A helical surface that mixes exposed hydrocarbon with charged side chains poses a double problem: a binder must cover the nonpolar atoms without stranding the charges away from water. The target here, a DUF7740 domain-containing protein from Caudoviricetes, presented such a surface to a nanobody. All structures and outcomes described were computational predictions, judged at the interface, rather than measurements.

The target sequence was: MKMQPEIHPMEEYIDALVTCEIAMLMARKHKEPVDKAVSLCALAQSAKCKDQRNANLFLRVAMCDFPAAMVYHFRTMLDEEISRI

The starting nanobody, which served as the first lead, was: QVQLVESGGGLVRTGGSLRLSCAASGSLTDFGYNKWYRQAPGLQREWIATITVTGITYYASSVEGRFTGSRENEETVYLYLNNLEPEDTAVYYCEVIDYLLNRSYWGQGTQVTVSS

Folding the sequences together gives this model.
Amino acid sequence: MKMQPEIHPMEEYIDALVTCEIAMLMARKHKEPVDKAVSLCALAQSAKCKDQRNANLFLRVAMCDFPAAMVYHFRTMLDEEISRI
Amino acid sequence: QVQLVESGGGLVRTGGSLRLSCAASGSLTDFGYNKWYRQAPGLQREWIATITVTGITYYASSVEGRFTGSRENEETVYLYLNNLEPEDTAVYYCEVIDYLLNRSYWGQGTQVTVSS
Repeated sequence: MKMQPEIHPMEEYIDALVTCEIAMLMARKHKEPVDKAVSLCALAQSAKCKDQRNANLFLRVAMCDFPAAMVYHFRTMLDEEISRI
Repeated sequence: QVQLVESGGGLVRTGGSLRLSCAASGSLTDFGYNKWYRQAPGLQREWIATITVTGITYYASSVEGRFTGSRENEETVYLYLNNLEPEDTAVYYCEVIDYLLNRSYWGQGTQVTVSS
């Protein structure tokens, strides 16, 4: 099987961020604990990410007392990174 | 099963514009998001945009400012290509990621050719 192109770290970061936002939306829709849902999703994203910086960021989200707030924070940081490029 | 159809590609002159469409049919769940890619001959596939469930769009630096993504509804997204250059010549692909099923679906692609 041919090796697939490596995911760009920016694309990977956005994928992980959007996935955690969806976890928040689902938890809210089903009236489930939002921070727990985000924490479990962020842990899964940490294990999935190939870029070590991305993996470390989502591990920190998973271990945070307020993981849903951290997803919001990362979104703001991402907007700033895109502005510099 | 979800099926995607990309459309809107074609031949256009430098500086021209096109609107690409990606329409999904089948059993999408409530929470899916879309990505756009392109692949020019002999090059690796390039991520160019991610469109969230709510329509917020993120772009690769190579297309920021010229391309605009939008979500029409749960099944359909657009990619507006403006100020096209010959370097934008590629097959453009849409992917939808179904969060609940942990699956992604791909279309067959639509050719965009930009002439000088």

Residues are numbered sequentially along each chain, not by an antibody convention.

The first step combined Y33→R in the binder's CDR1 with T50→P in CDR2. Y33 had rested on target V18 and I22, and T50 on target I14. The mutant's predicted binding was greatly diminished, and no reliable pose emerged. Either a charge against nonpolar residues or proline's backbone constraint could have been responsible.

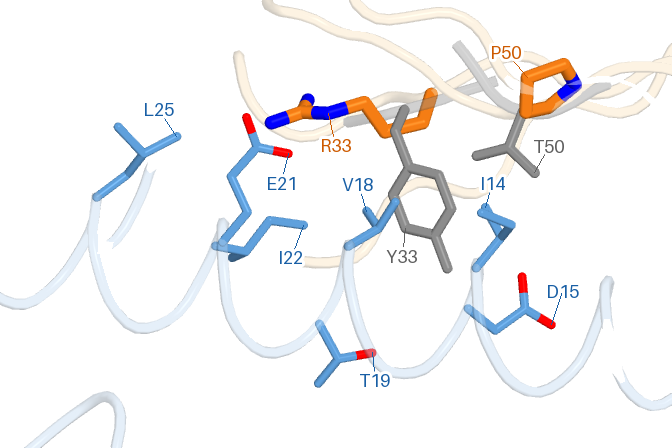
Y33→R and T50→P are shown near target I14, V18 and I22, with old side chains gray, new ones orange and target residues blue. These views use one predicted model apiece and draw its polar contacts as dashes; a bond that most other predictions lack is treated as absent in the text.

Next, Y58→S replaced a CDR2 tyrosine that lay against target I14. The computed verdict was unfavorable. Serine still touched I14 and binder T52 gained a hydrogen bond to target E21, but framework residues W47 and Q44 lost contact with target I14 and P5, respectively. Serine probably covered too little nonpolar surface.

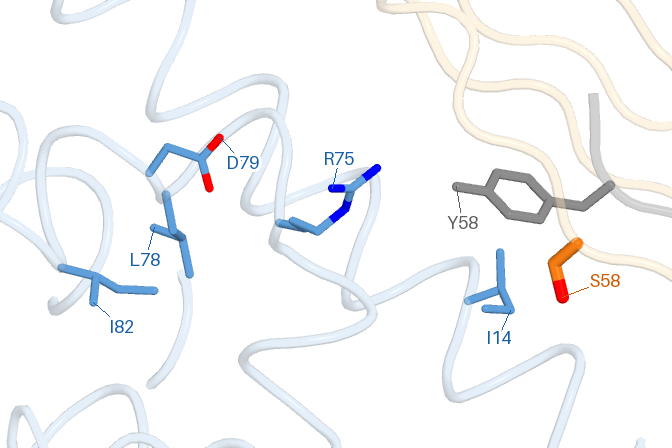
Y58→S is shown with target I14, R75, L78 and I82.

T52→L and Y99→L altered a CDR2 contact with target V18 and a CDR3 contact with target T19, I22 and M26. Predicted binding was essentially unchanged from the current lead, which was retained. In a shifted pose, both leucines met V18 and L99 also met I22, while binder D30 lost its salt bridge to target K29. New packing may have offset the losses.

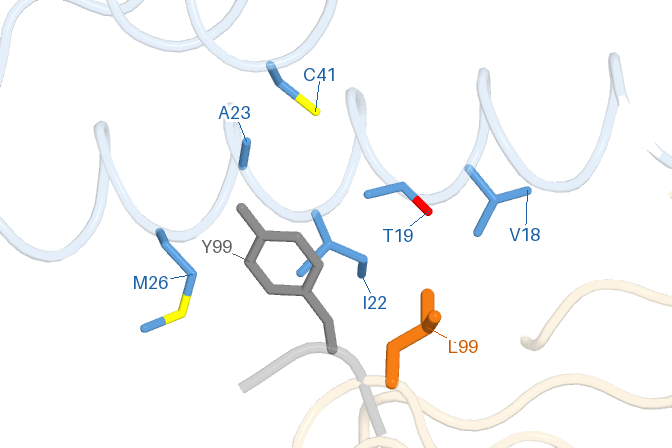
Y99→L is shown with target V18, T19, I22 and M26.

K35→S removed a CDR1 lysine that formed salt bridges with target E11 and D15, while V53→T changed a CDR2 valine lying on target I22 and L25. Modelled binding fell sharply, and the mutant could not be placed with confidence. Lost charge pairing was a plausible cause, although the added hydroxyl at 53 could also have contributed.

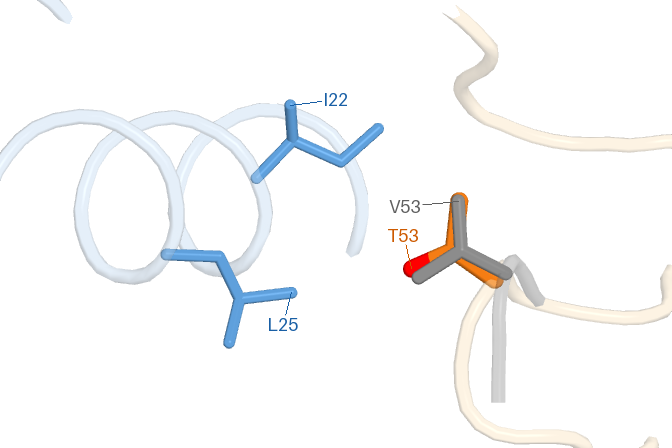
V53→T, laid onto the earlier design's pose, is shown with target I22 and L25.

Y33→I, made alone, exchanged the ring over target V18 and I22 for a branched aliphatic group. The prediction was unfavorable. Isoleucine kept both partners, suggesting that hydrophobic contact alone did not reproduce the fit of tyrosine.

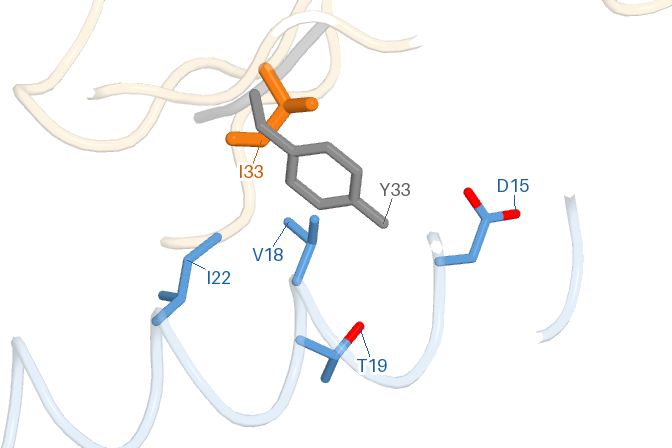
Y33→I is shown with target D15, V18, T19 and I22.

T50→D and Y99→H changed the threonine on target I14 and the tyrosine spanning target T19, I22 and M26. The pair was a large predicted regression from the current lead and gave no dependable pose. Burying a carboxylate beside I14 may have been costly, but its effect was not separated from that of histidine.

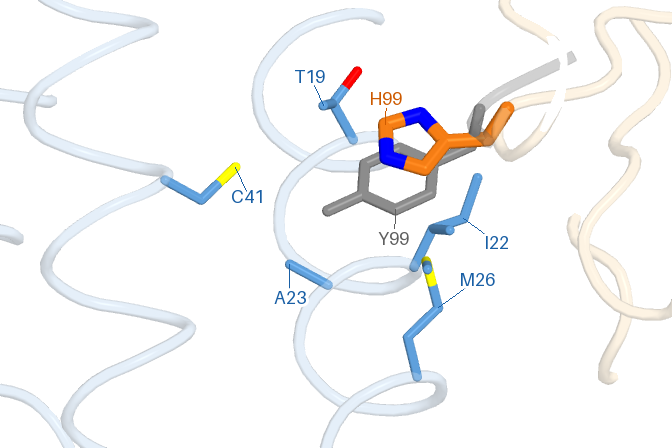
Y99→H is shown with target T19, I22, A23 and M26.

In CDR1, F31→Y was paired with G32→V. F31 had contacted target I22, L25, M26 and K29, whereas G32 had no persistent partner. Predicted binding was enhanced, and both replacements entered the current lead. Y31 contacted only I22 and M26, V32 found no steady partner, and binder Q44 left target P5, so the contacts did not explain the gain. Valine may have stiffened the loop.

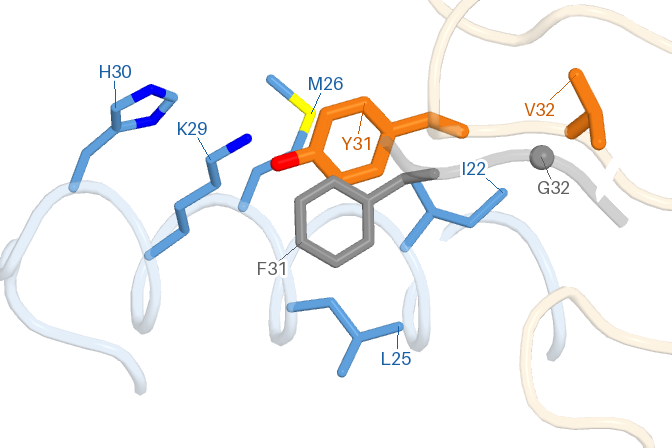
F31→Y and G32→V are shown with target I22, L25, M26, K29 and H30.

V53→L and Y59→E followed in CDR2, where V53 now only grazed target I22 and L25 and Y59 made no lasting target contact. The computed verdict was favorable, and both were carried forward. Leucine grazed the same residues, E59 likewise lacked a partner, and a hydrogen bond from binder T54 to target E21 disappeared. The improvement had no evident source in these contacts.

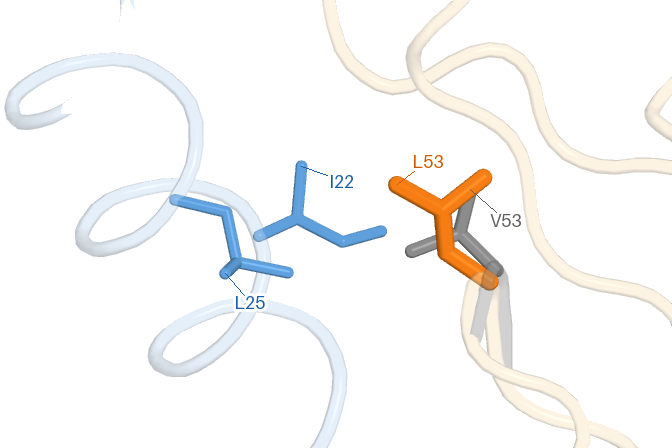
V53→L is shown with target I22 and L25.

Y31→R and T54→S replaced the ring on target I22 and M26 and a CDR2 threonine that brushed target L25. Predicted binding fell far below that of the current lead. Arginine scarcely reached either of the ring's partners, and S54 had no steady contact. A flexible, charged side chain probably suited this nonpolar patch poorly, though serine may have shared the blame.

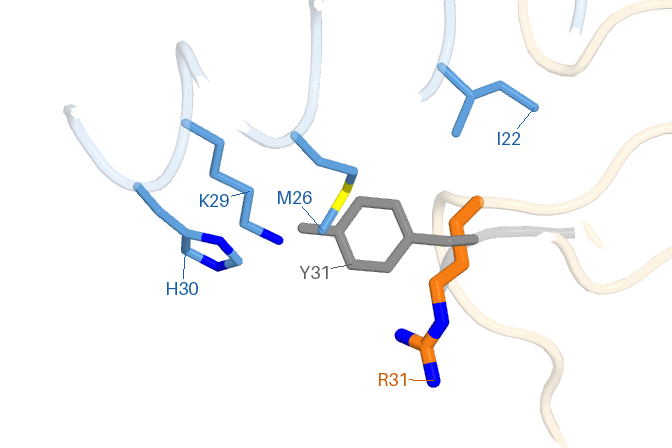
Y31→R is shown with target I22, M26, K29 and H30.

K35→L and Y99→K changed the lysine paired with target E11 and D15 and the ring covering target T19, I22, A23 and M26. The mutant's modelled binding was severely diminished, with no trustworthy pose. Both replacements looked mismatched, since leucine cannot pair with acids and lysine brought charge to a largely nonpolar patch.

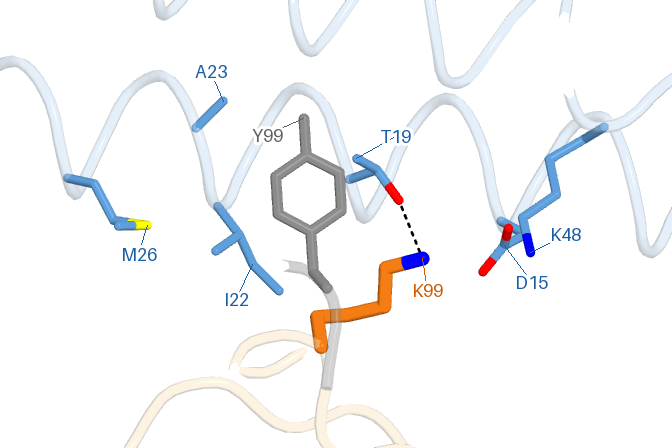
Y99→K is shown with target T19, I22, A23 and M26.

T52→S removed a single methyl group from a residue lying on target V18. The prediction was favorable, and this variant became the current lead. Serine kept the contact, and binder Y58 now reached V18 too. The smaller side chain may have let CDR2 settle more closely against the helix.

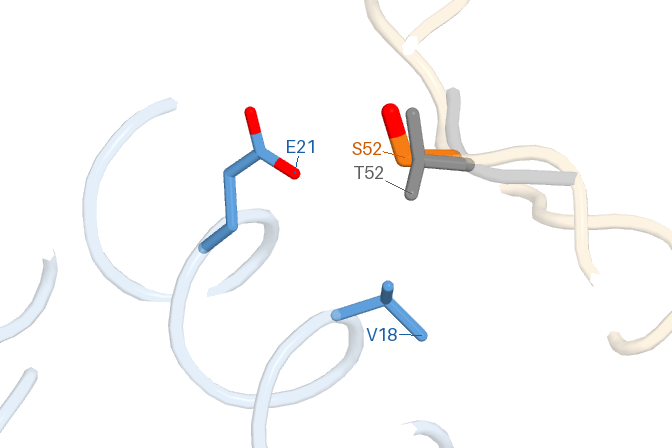
T52→S is shown with target V18 and E21.

T50→F and T54→N came next. In the current lead, T50 sat against target I14 and V18, and T54 was again hydrogen-bonded to target E21. The result was a large predicted regression, and the pose was uncertain. Phenylalanine may have been too bulky, or asparagine may have disrupted the hydrogen bond.

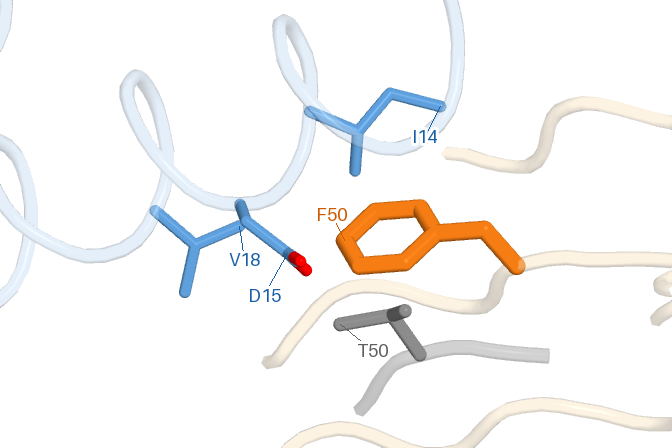
T50→F is shown with target I14, D15 and V18.

Y31→L replaced a ring that by then touched target I22, M26 and H30, while S104→R changed a CDR3 residue with no regular partner. Computed binding was greatly diminished. Leucine retained I22 and M26 but lost H30, and arginine only skimmed target D15. The added charge apparently offered little to offset the reduced coverage.

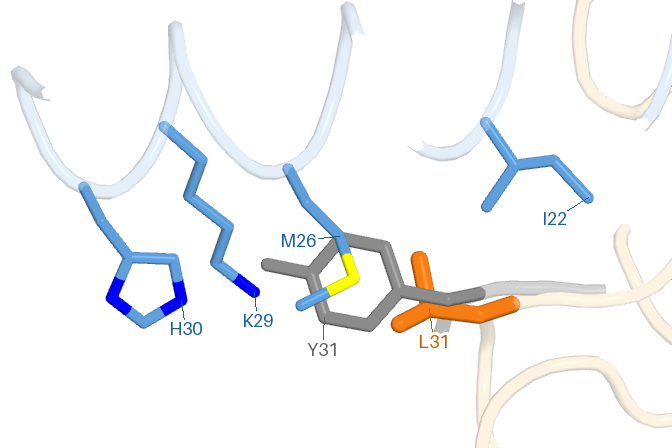
Y31→L is shown with target I22, M26, K29 and H30.

Y31→L was then combined with Y99→F, altering both tyrosines that shared target I22 and M26. The predicted verdict was unfavorable. L31 again lacked target H30, and F99 kept target T19, I22 and A23 but lost M26. Thinner packing at this end of the helix was a likely cause, attributable to either replacement.

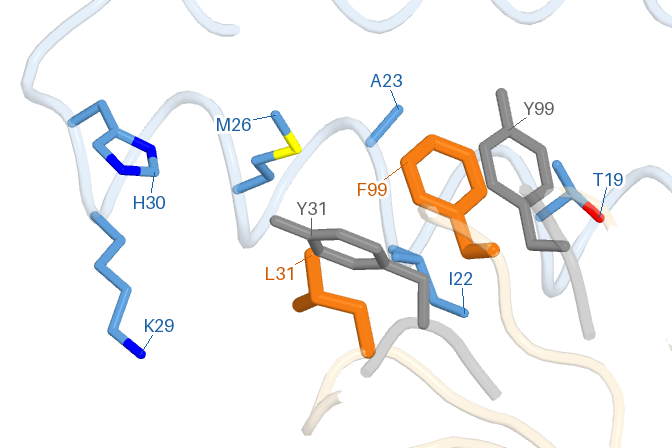
Y99→F and Y31→L are shown with target T19, I22, A23, M26 and H30.

Another step joined Y31→L, at the contact with target I22, M26 and H30, to Y33→W, at the contact with target V18 and I22. Modelled binding regressed from the current lead. L31 lost H30, and although tryptophan additionally reached target D15, binder K35 lost its packing on D15 and binder L53 its packing on I22. The larger ring may have crowded its neighbors, but its effect was not isolated.

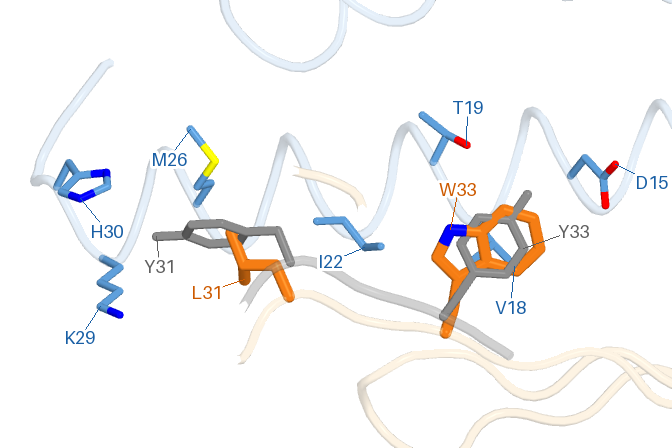
Y33→W and Y31→L are shown with target D15, V18, I22, M26 and H30.

I56→V and Y58→F trimmed CDR2. I56 had lightly touched target R75, while Y58 lay against target I14, L17, V18 and R75 and hydrogen-bonded to that arginine. Predicted binding was preserved, and the current lead stood. V56 settled against R75, while F58 kept I14 and V18 and exchanged its other contacts for target L78 and I82. The ring therefore seemed more important than its hydroxyl, although valine may have compensated.

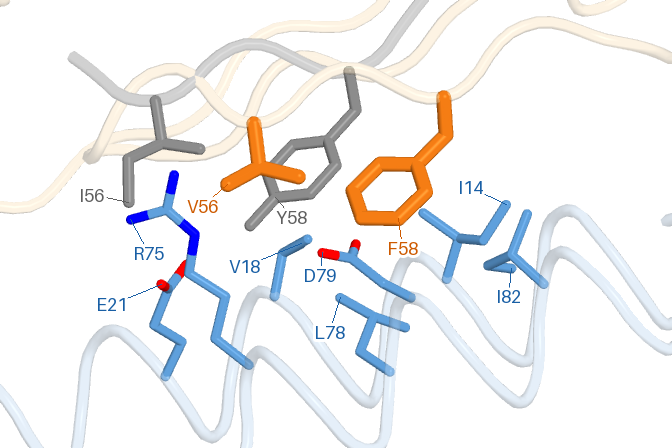
Y58→F and I56→V are shown with target I14, V18, R75, L78 and I82.

The best design overall carried F31→Y, G32→V, T52→S, V53→L and Y59→E. It was predicted to bind far better than the starting nanobody, through a confidently modelled interface.

Its sequence was: QVQLVESGGGLVRTGGSLRLSCAASGSLTDYVYNKWYRQAPGLQREWIATISLTGITYEASSVEGRFTGSRENEETVYLYLNNLEPEDTAVYYCEVIDYLLNRSYWGQGTQVTVSS

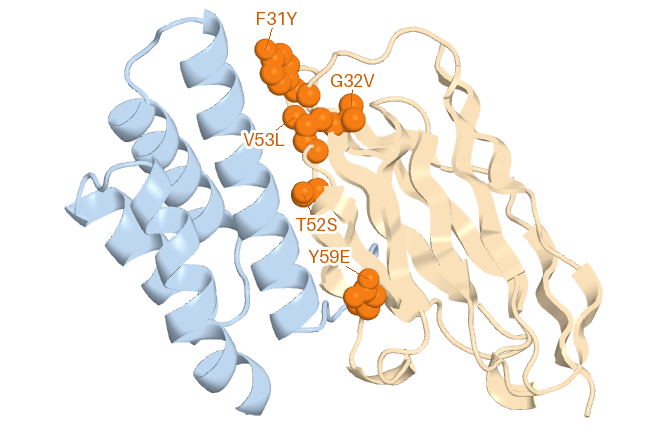
The final complex is shown with the target pale blue, the binder pale orange and the side chains that differ from the start as orange spheres.

Taken together, the predictions favored a binder that covered the target's nonpolar stripe of I14, V18, I22 and M26 with aromatic rings at positions 31, 33, 58 and 99. Tyrosine served at each, although phenylalanine at 58 and leucine at 99 were tolerated within paired replacements. Between the rings, the models preferred small, uncharged residues, threonine at 50 and serine at 52, with L53 and L100 adding nonpolar contact. Polar partners bordered the stripe: binder K35 paired with target E11 and D15, binder D30 with target K29, and binder T54 with target E21.

The predictions disfavored isoleucine at 33 and serine at 58, each tested alone. Less certainly, because the evidence came from pairs, they argued against removing K35, placing leucine at 31, putting positive charge at 31, 33 or 99, and introducing proline, aspartate or a bulky ring at 50.